# Tuning a nanobody against an HMA domain-containing protein

The target, an HMA domain-containing protein from Chitinophagaceae: MPAKNVTLQFPNFTSMKRMVERCSLQVTSFDTMNYTISGNFTPDIMTMAINQLGAEVFAGQRAGVHFF

The starting nanobody (VHH): QVQLVESGGGSVQAGGSLRLSCAASGSTSSINAMGWFRQAPGKEREGVAALLIVFGVTYYANSVKGRFTVSLDNAKNTVYLQMNSLKPEDTALYYCAANLGSRLVINNPSDYDYWGQGTQVTVSA

The two are predicted to dock like this:
Amino acid sequence: MPAKNVTLQFPNFTSMKRMVERCSLQVTSFDTMNYTISGNFTPDIMTMAINQLGAEVFAGQRAGVHFF
Amino acid sequence: QVQLVESGGGSVQAGGSLRLSCAASGSTSSINAMGWFRQAPGKEREGVAALLIVFGVTYYANSVKGRFTVSLDNAKNTVYLQMNSLKPEDTALYYCAANLGSRLVINNPSDYDYWGQGTQVTVSA
């Protein structure tokens, strides 16, 4: 049950929306103010998000101090 | 200020179908997602399905995938939950809920701002 959550940040809402459209069932949470999506993404989805949609792994909740 | 009213619950035999309705009124343009939750006696409230209005997509819990379908009637401000191939374990009080914020954990009831009073679904063996 412990989800291996990864949070990805997208450059804009359009890229974020494309991500959700392709993998809505892998999504656990989102925030439309900072364009982040958290979920249990398959490797192929991770690769597509980073390489095609401009996603970056979101490093943390506080500016520059925490990783994950 | 959003009001949600569920309807369409009832009793059916296993294998049967029901369609639940959730009519929304008030400041409905602010709704970013509509979720369906259920609670059986002695169990915690669990997420069943959601319409992620801000993205135009639907979400389903694993236990209902392929059996339940969420849809929206914009003219009536009403979200439907079509429940097919019902099982006794689907017996529960079903709630609709609305999220108005920018952030949502899809299956976390605490992230939903407004709730209906629920409609009972009973599935006999």

The site has a helical part and a strand part. The binder's CDR2 lies against the helical surface formed by target F13, M16, K17, V20, E21, S24 and L25. CDR3 runs alongside target V27 to M33, making backbone hydrogen bonds with T28, F30 and T32. Both loops touch target F30.

Numbering is sequential along each chain and follows no antibody scheme. All the structures and changes in binding here are computed, not measured. Each mutant is built on and compared with the current lead, which at first is the starting nanobody.

## 1. V105I

V105I, in CDR3, probably gives a worse binder, going by the prediction. Isoleucine rests on target S29 just as valine does, but over in CDR2, binder V57 and T58 lose their contacts with target S24. The extra carbon may shift how the whole nanobody sits.

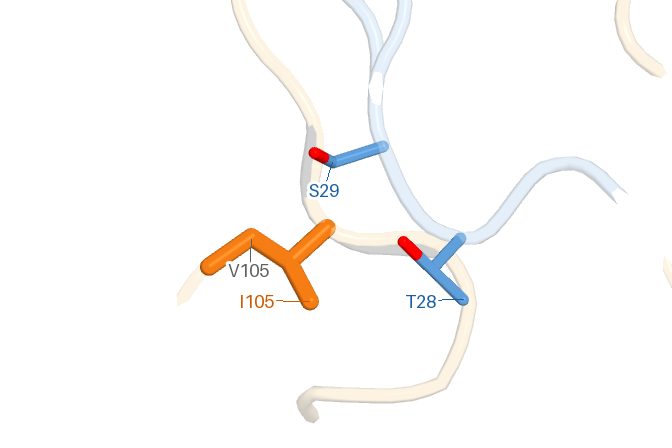
V105I near target T28 and S29, with the old side chain in gray, the new one in orange and target residues in blue. Dashes in these pictures mark polar contacts in a single prediction; the description keeps to bonds found in a majority of the models.

## 2. V54L

Relative to the current lead, V54L in CDR2 makes a poorer predicted binder. Valine touches target F13, F30 and T32, while leucine keeps only F13. Binder Y59 also leaves target L25, and binder S102 loses its hydrogen bond to target D31. Leucine branches farther from the backbone, a shape that may fit less well here.

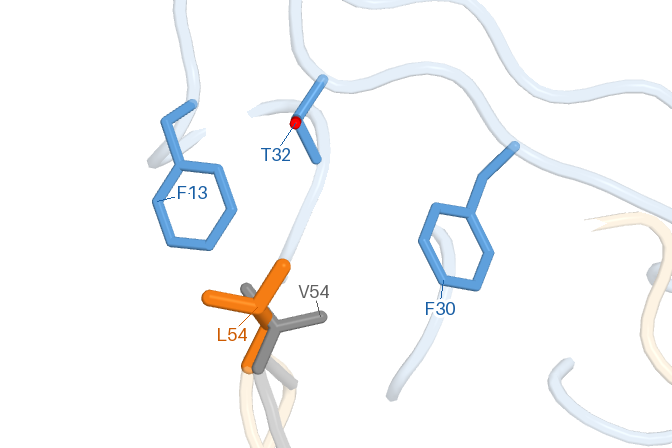
V54L beside target F13, F30 and T32.

## 3. V105R

It would seem that V105R leaves predicted affinity lower. The long, charged arginine still meets target S29 but finds no new partner. Binder I106 gains contact with target F30, while binder V57 comes off target S24. As with isoleucine, a bigger side chain here appears to unsettle CDR2.

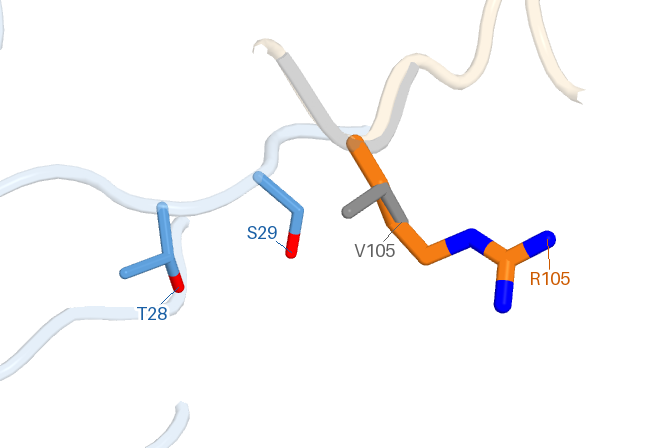
V105R next to target T28 and S29.

## 4. V105T

Binding-wise, the V105T mutant is predicted to be improved, and it becomes the current lead. Threonine lies against target S29 as valine does, so the contacts alone don't explain the gain. It keeps valine's size and branching while trading a methyl for a hydroxyl, which plausibly suits a polar neighbor like serine.

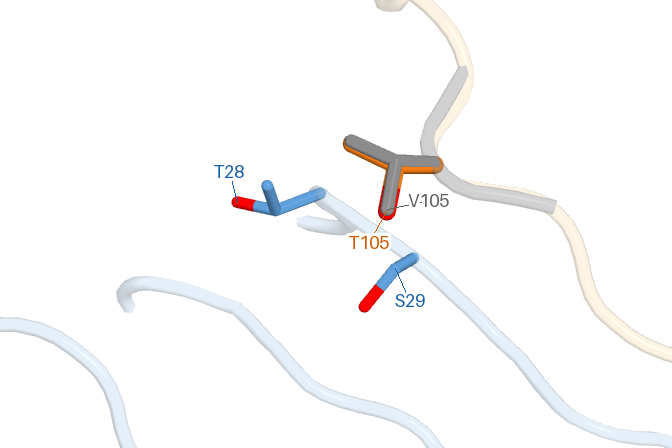
V105T with target T28 and S29.

## 5. I106V

With I106V in place in CDR3, predicted binding falls sharply. Isoleucine nestles against target V27 and T28, and its backbone hydrogen-bonds to that of T28. The valine mutant cannot be placed reliably on the target, so there are no new contacts to read. Only one carbon is missing, which suggests that isoleucine's full reach matters.

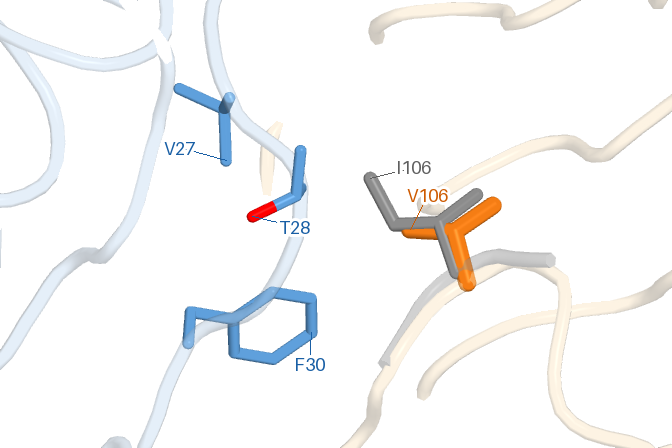
I106V beside target V27, T28 and F30.

## 6. F55L

For the F55L mutant, computed affinity declines steeply. This CDR2 phenylalanine sits among target F13, M16, K17, V20 and F30, a largely hydrophobic patch spanning helix and strand. Leucine yields no trustworthy bound structure. It is hydrophobic too, but presumably cannot replace the broad, flat surface of the ring.

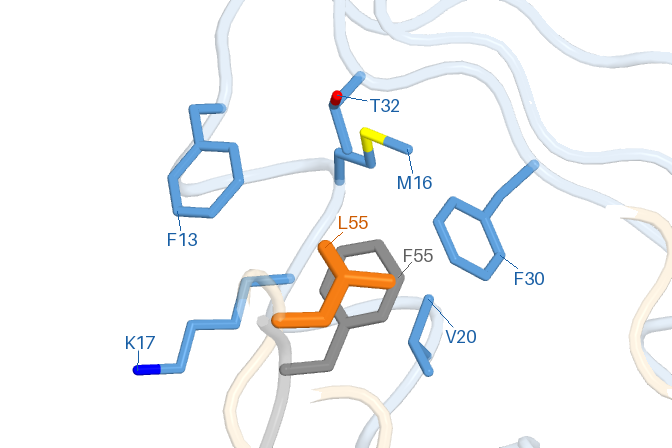
F55L among target F13, M16, K17, V20, F30 and T32.

## 7. L52M

L52M, in CDR2, comes out of the prediction as probably a far worse binder. Leucine touches target F30, and methionine reaches both F30 and V20. Binder V57 also picks up target V20, and binder R103 forms a salt bridge with target D31. These gains don't account for the drop, a reminder that a busier interface need not be a better one.

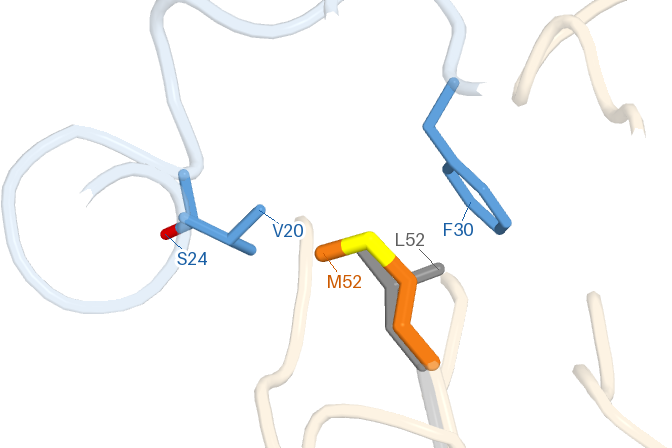
L52M near target V20, S24 and F30.

## 8. R103H

Relative to the current lead, R103H in CDR3 is expected to make a roughly equivalent binder. Arginine lies against target D31. Histidine keeps that contact and adds a hydrogen bond to the backbone of target F30. Since histidine is mostly uncharged at neutral pH, a full positive charge seems dispensable. The current lead keeps R103.

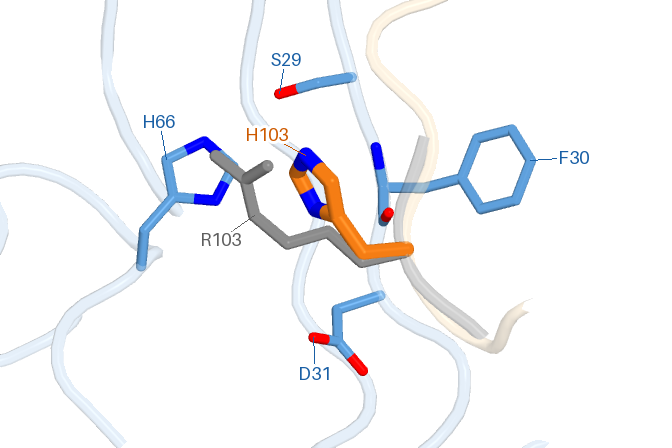
R103H with target S29, F30, D31 and H66.

## 9. I106L

It would seem that I106L leaves modelled affinity much lower. Isoleucine's packing against target V27 and T28 gives way to a complex too uncertain to interpret. The two side chains are isomers, so shape appears to count here as well as size and hydrophobicity.

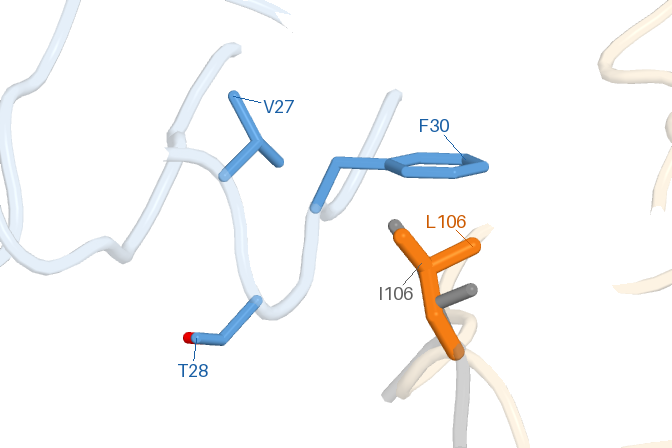
I106L next to target V27, T28 and F30.

## 10. T58L

In predicted binding, the CDR2 mutant T58L is essentially unchanged. Both threonine and leucine hydrogen-bond to target S24 through their backbone, which is probably why such a different side chain is tolerated. The mutation is not carried forward.

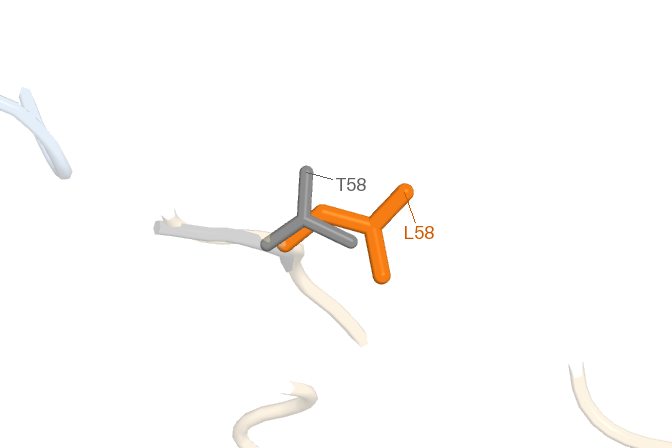
T58L, with no target residue close enough to be drawn.

## 11. L104W

With L104W in place in CDR3, computed binding drops heavily. Leucine leans on target F30 and pairs with it backbone to backbone. With tryptophan, no convincing bound arrangement emerges. The bulky indole may leave the two backbones too little room to pair.

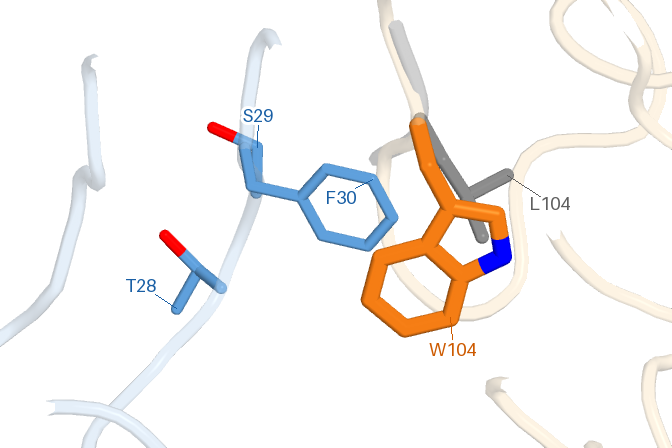
L104W alongside target T28, S29 and F30.

## 12. F55I

For the F55I mutant, predicted affinity declines by a wide margin. Phenylalanine is well seated among target F13, M16, K17, V20 and F30, whereas isoleucine leaves the nanobody's placement unresolved. Taken with F55L, this suggests that a smaller aliphatic side chain cannot fill the space, wherever it branches.

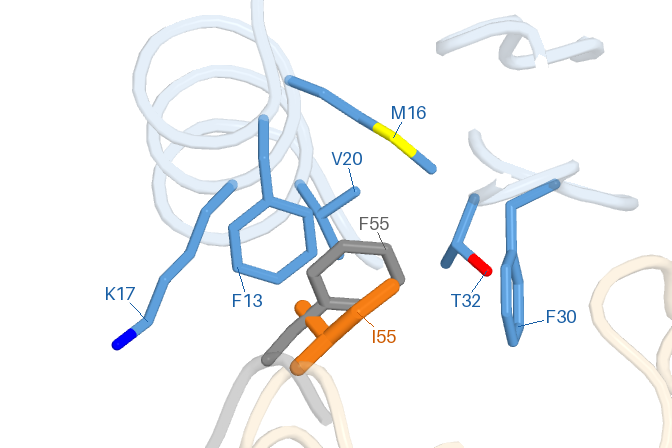
F55I surrounded by target F13, M16, K17, V20, F30 and T32.

## 13. R103L

R103L probably makes a much worse binder, according to the model. Leucine touches target D31 as arginine does, so the contacts offer no direct explanation. One possibility is that a purely hydrocarbon side chain shields the aspartate from water without offering the hydrogen bonds that arginine or histidine could.

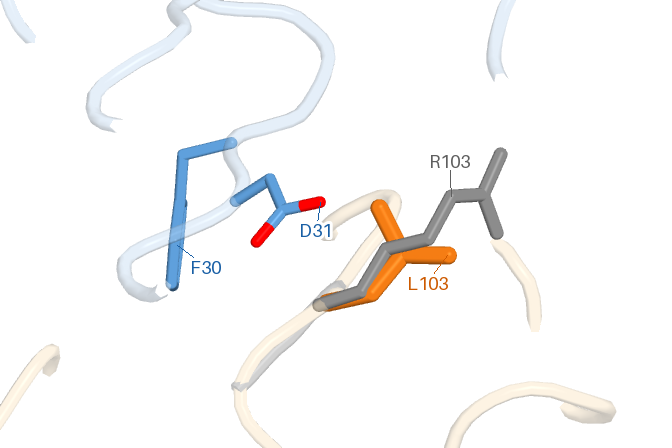
R103L beside target F30 and D31.

## 14. I106T

Compared with the current lead, I106T makes a far poorer predicted binder. Where isoleucine fits against target V27 and T28, threonine gives no dependable picture of the complex. It is both shorter and more polar, so it likely cannot supply the same hydrophobic packing.

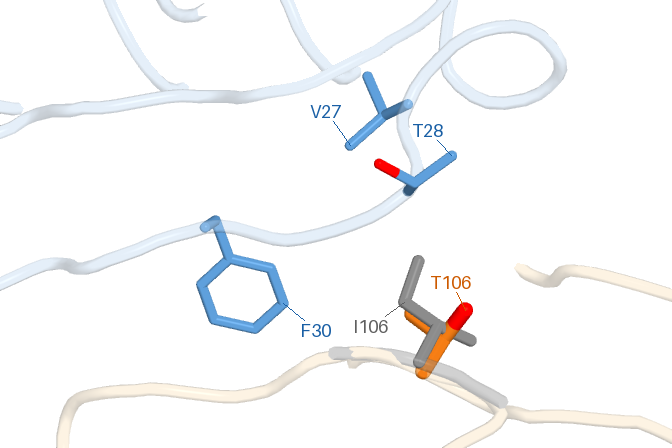
I106T near target V27, T28 and F30.

## 15. N99F

N99F, in CDR3, would seem to leave predicted affinity higher, and it joins V105T in the current lead. Asparagine has no lasting contact with the target, while phenylalanine reaches target F30. The gain plausibly comes from adding aromatic packing at a position that was not engaged before.

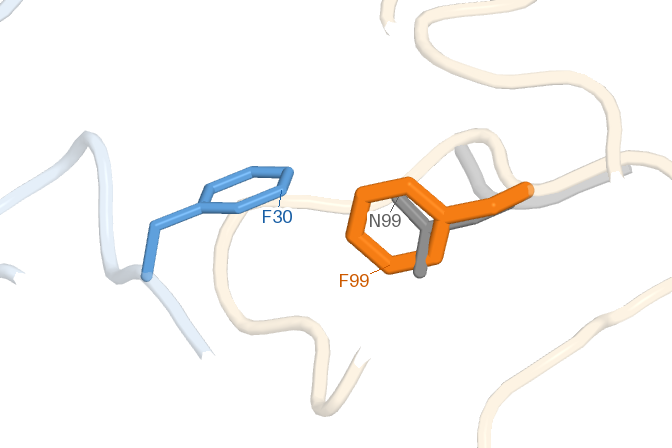
N99F next to target F30.

## 16. V54I

Binding-wise, V54I is modelled as about unchanged, and it is not kept. In the current lead, V54 touches just F13 on the target, and isoleucine does the same, though binder F55 loses a contact with target T32. Isoleucine shares valine's beta branch, which may be why it fares better than leucine, although leucine was tried on an earlier lead.

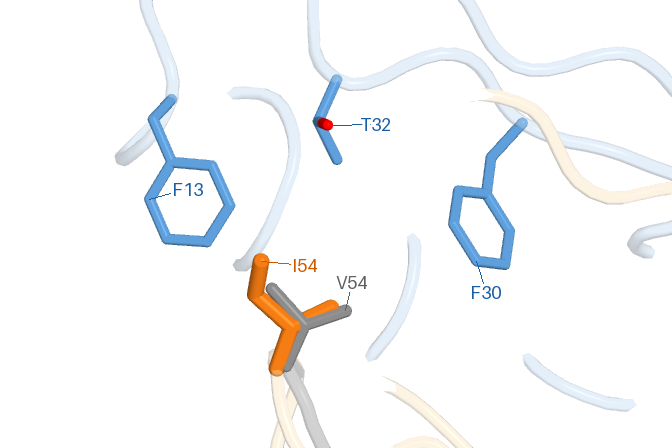
V54I with target F13, F30 and T32.

## 17. F55W

With F55W in place, expected binding falls a long way. Phenylalanine in the current lead contacts target F13, M16, K17, V20, F30 and T32, while the tryptophan mutant has no reliable binding mode. Being aromatic is apparently not enough, and the larger ring system may overfill the space.

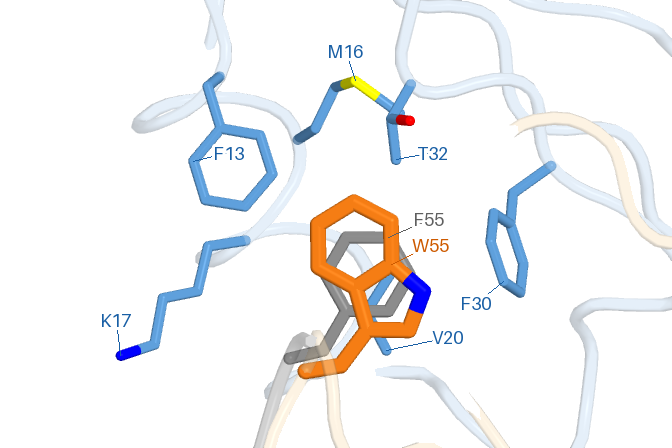
F55W amid target F13, M16, K17, V20, F30 and T32.

## 18. R103Y

For the R103Y mutant, computed affinity holds about steady, so R103 stays. Tyrosine retains arginine's contact with target D31 and spreads onto target S29, F30 and R62, to no clear benefit. Like arginine and histidine, it has a flat group and can donate a hydrogen bond, which may be what leucine lacks.

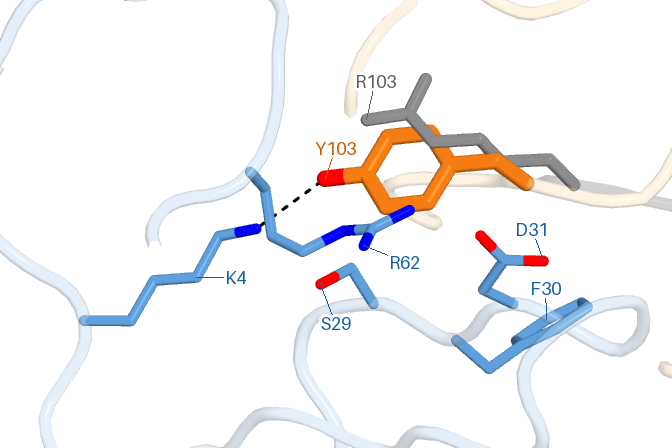
R103Y among target K4, S29, F30, D31 and R62.

## 19. T105Y

T105Y is, by prediction, probably a worse binder, and threonine stays. Tyrosine preserves the contact with target S29, but binder F55 loses target T32, and binder V57 and T58 both let go of target S24. This echoes isoleucine and arginine at the same position, suggesting that bulk here tips CDR2 away from the helix.

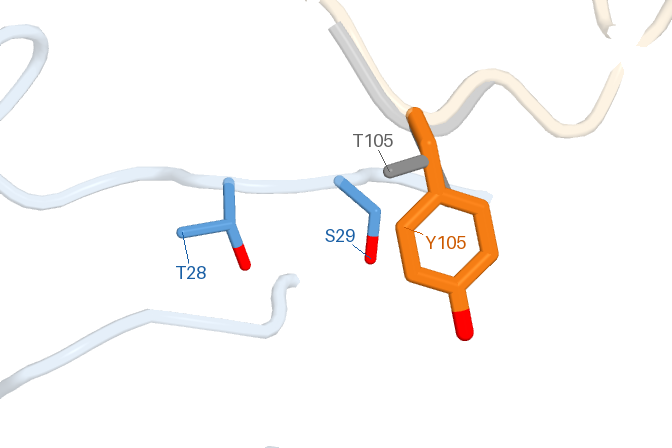
T105Y beside target T28 and S29.

## The final design

The best design overall carries V105T and N99F, both in CDR3, and is predicted to bind far better than the starting nanobody.

Its sequence: QVQLVESGGGSVQAGGSLRLSCAASGSTSSINAMGWFRQAPGKEREGVAALLIVFGVTYYANSVKGRFTVSLDNAKNTVYLQMNSLKPEDTALYYCAAFLGSRLTINNPSDYDYWGQGTQVTVSA

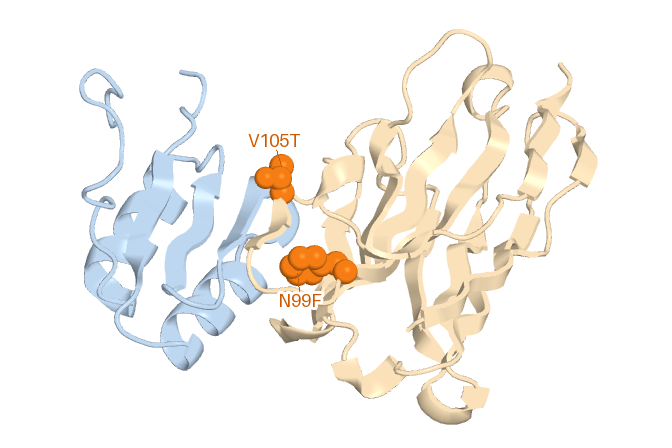
The final complex, with the target in pale blue, the binder in pale orange and the side chains from N99F and V105T as orange spheres.

## What this target wants from a binder

The predictions favor closely fitted hydrophobic side chains around target F30. Binder F55 fills the patch between helix and strand, and leucine, isoleucine and tryptophan all fall far short there. Binder I106, against target V27, T28 and F30, looks equally particular, tolerating neither valine, leucine nor threonine. Binder position 104 strongly prefers leucine to tryptophan, and a phenylalanine at position 99 adds useful packing against target F30.

Along the strand, the favored design keeps the backbone pairing of binder S102, L104 and I106 with target T32, F30 and T28. The binder side chains in between meet polar residues and do best with some polarity of their own. That means a small threonine at 105, beside target S29, and arginine, histidine or tyrosine at 103, beside target D31. In CDR2, position 54 accepts the beta-branched valine or isoleucine, and position 58, which bonds through its backbone, accepts threonine or leucine.

The predictions also argue against anything larger than valine at binder position 105, leucine at 54 or 103, and methionine at 52. Even conservative swaps are costly where the fit is already close. The predicted gains come from leaving those residues alone, adjusting polarity without adding bulk, and bringing an unused position into contact.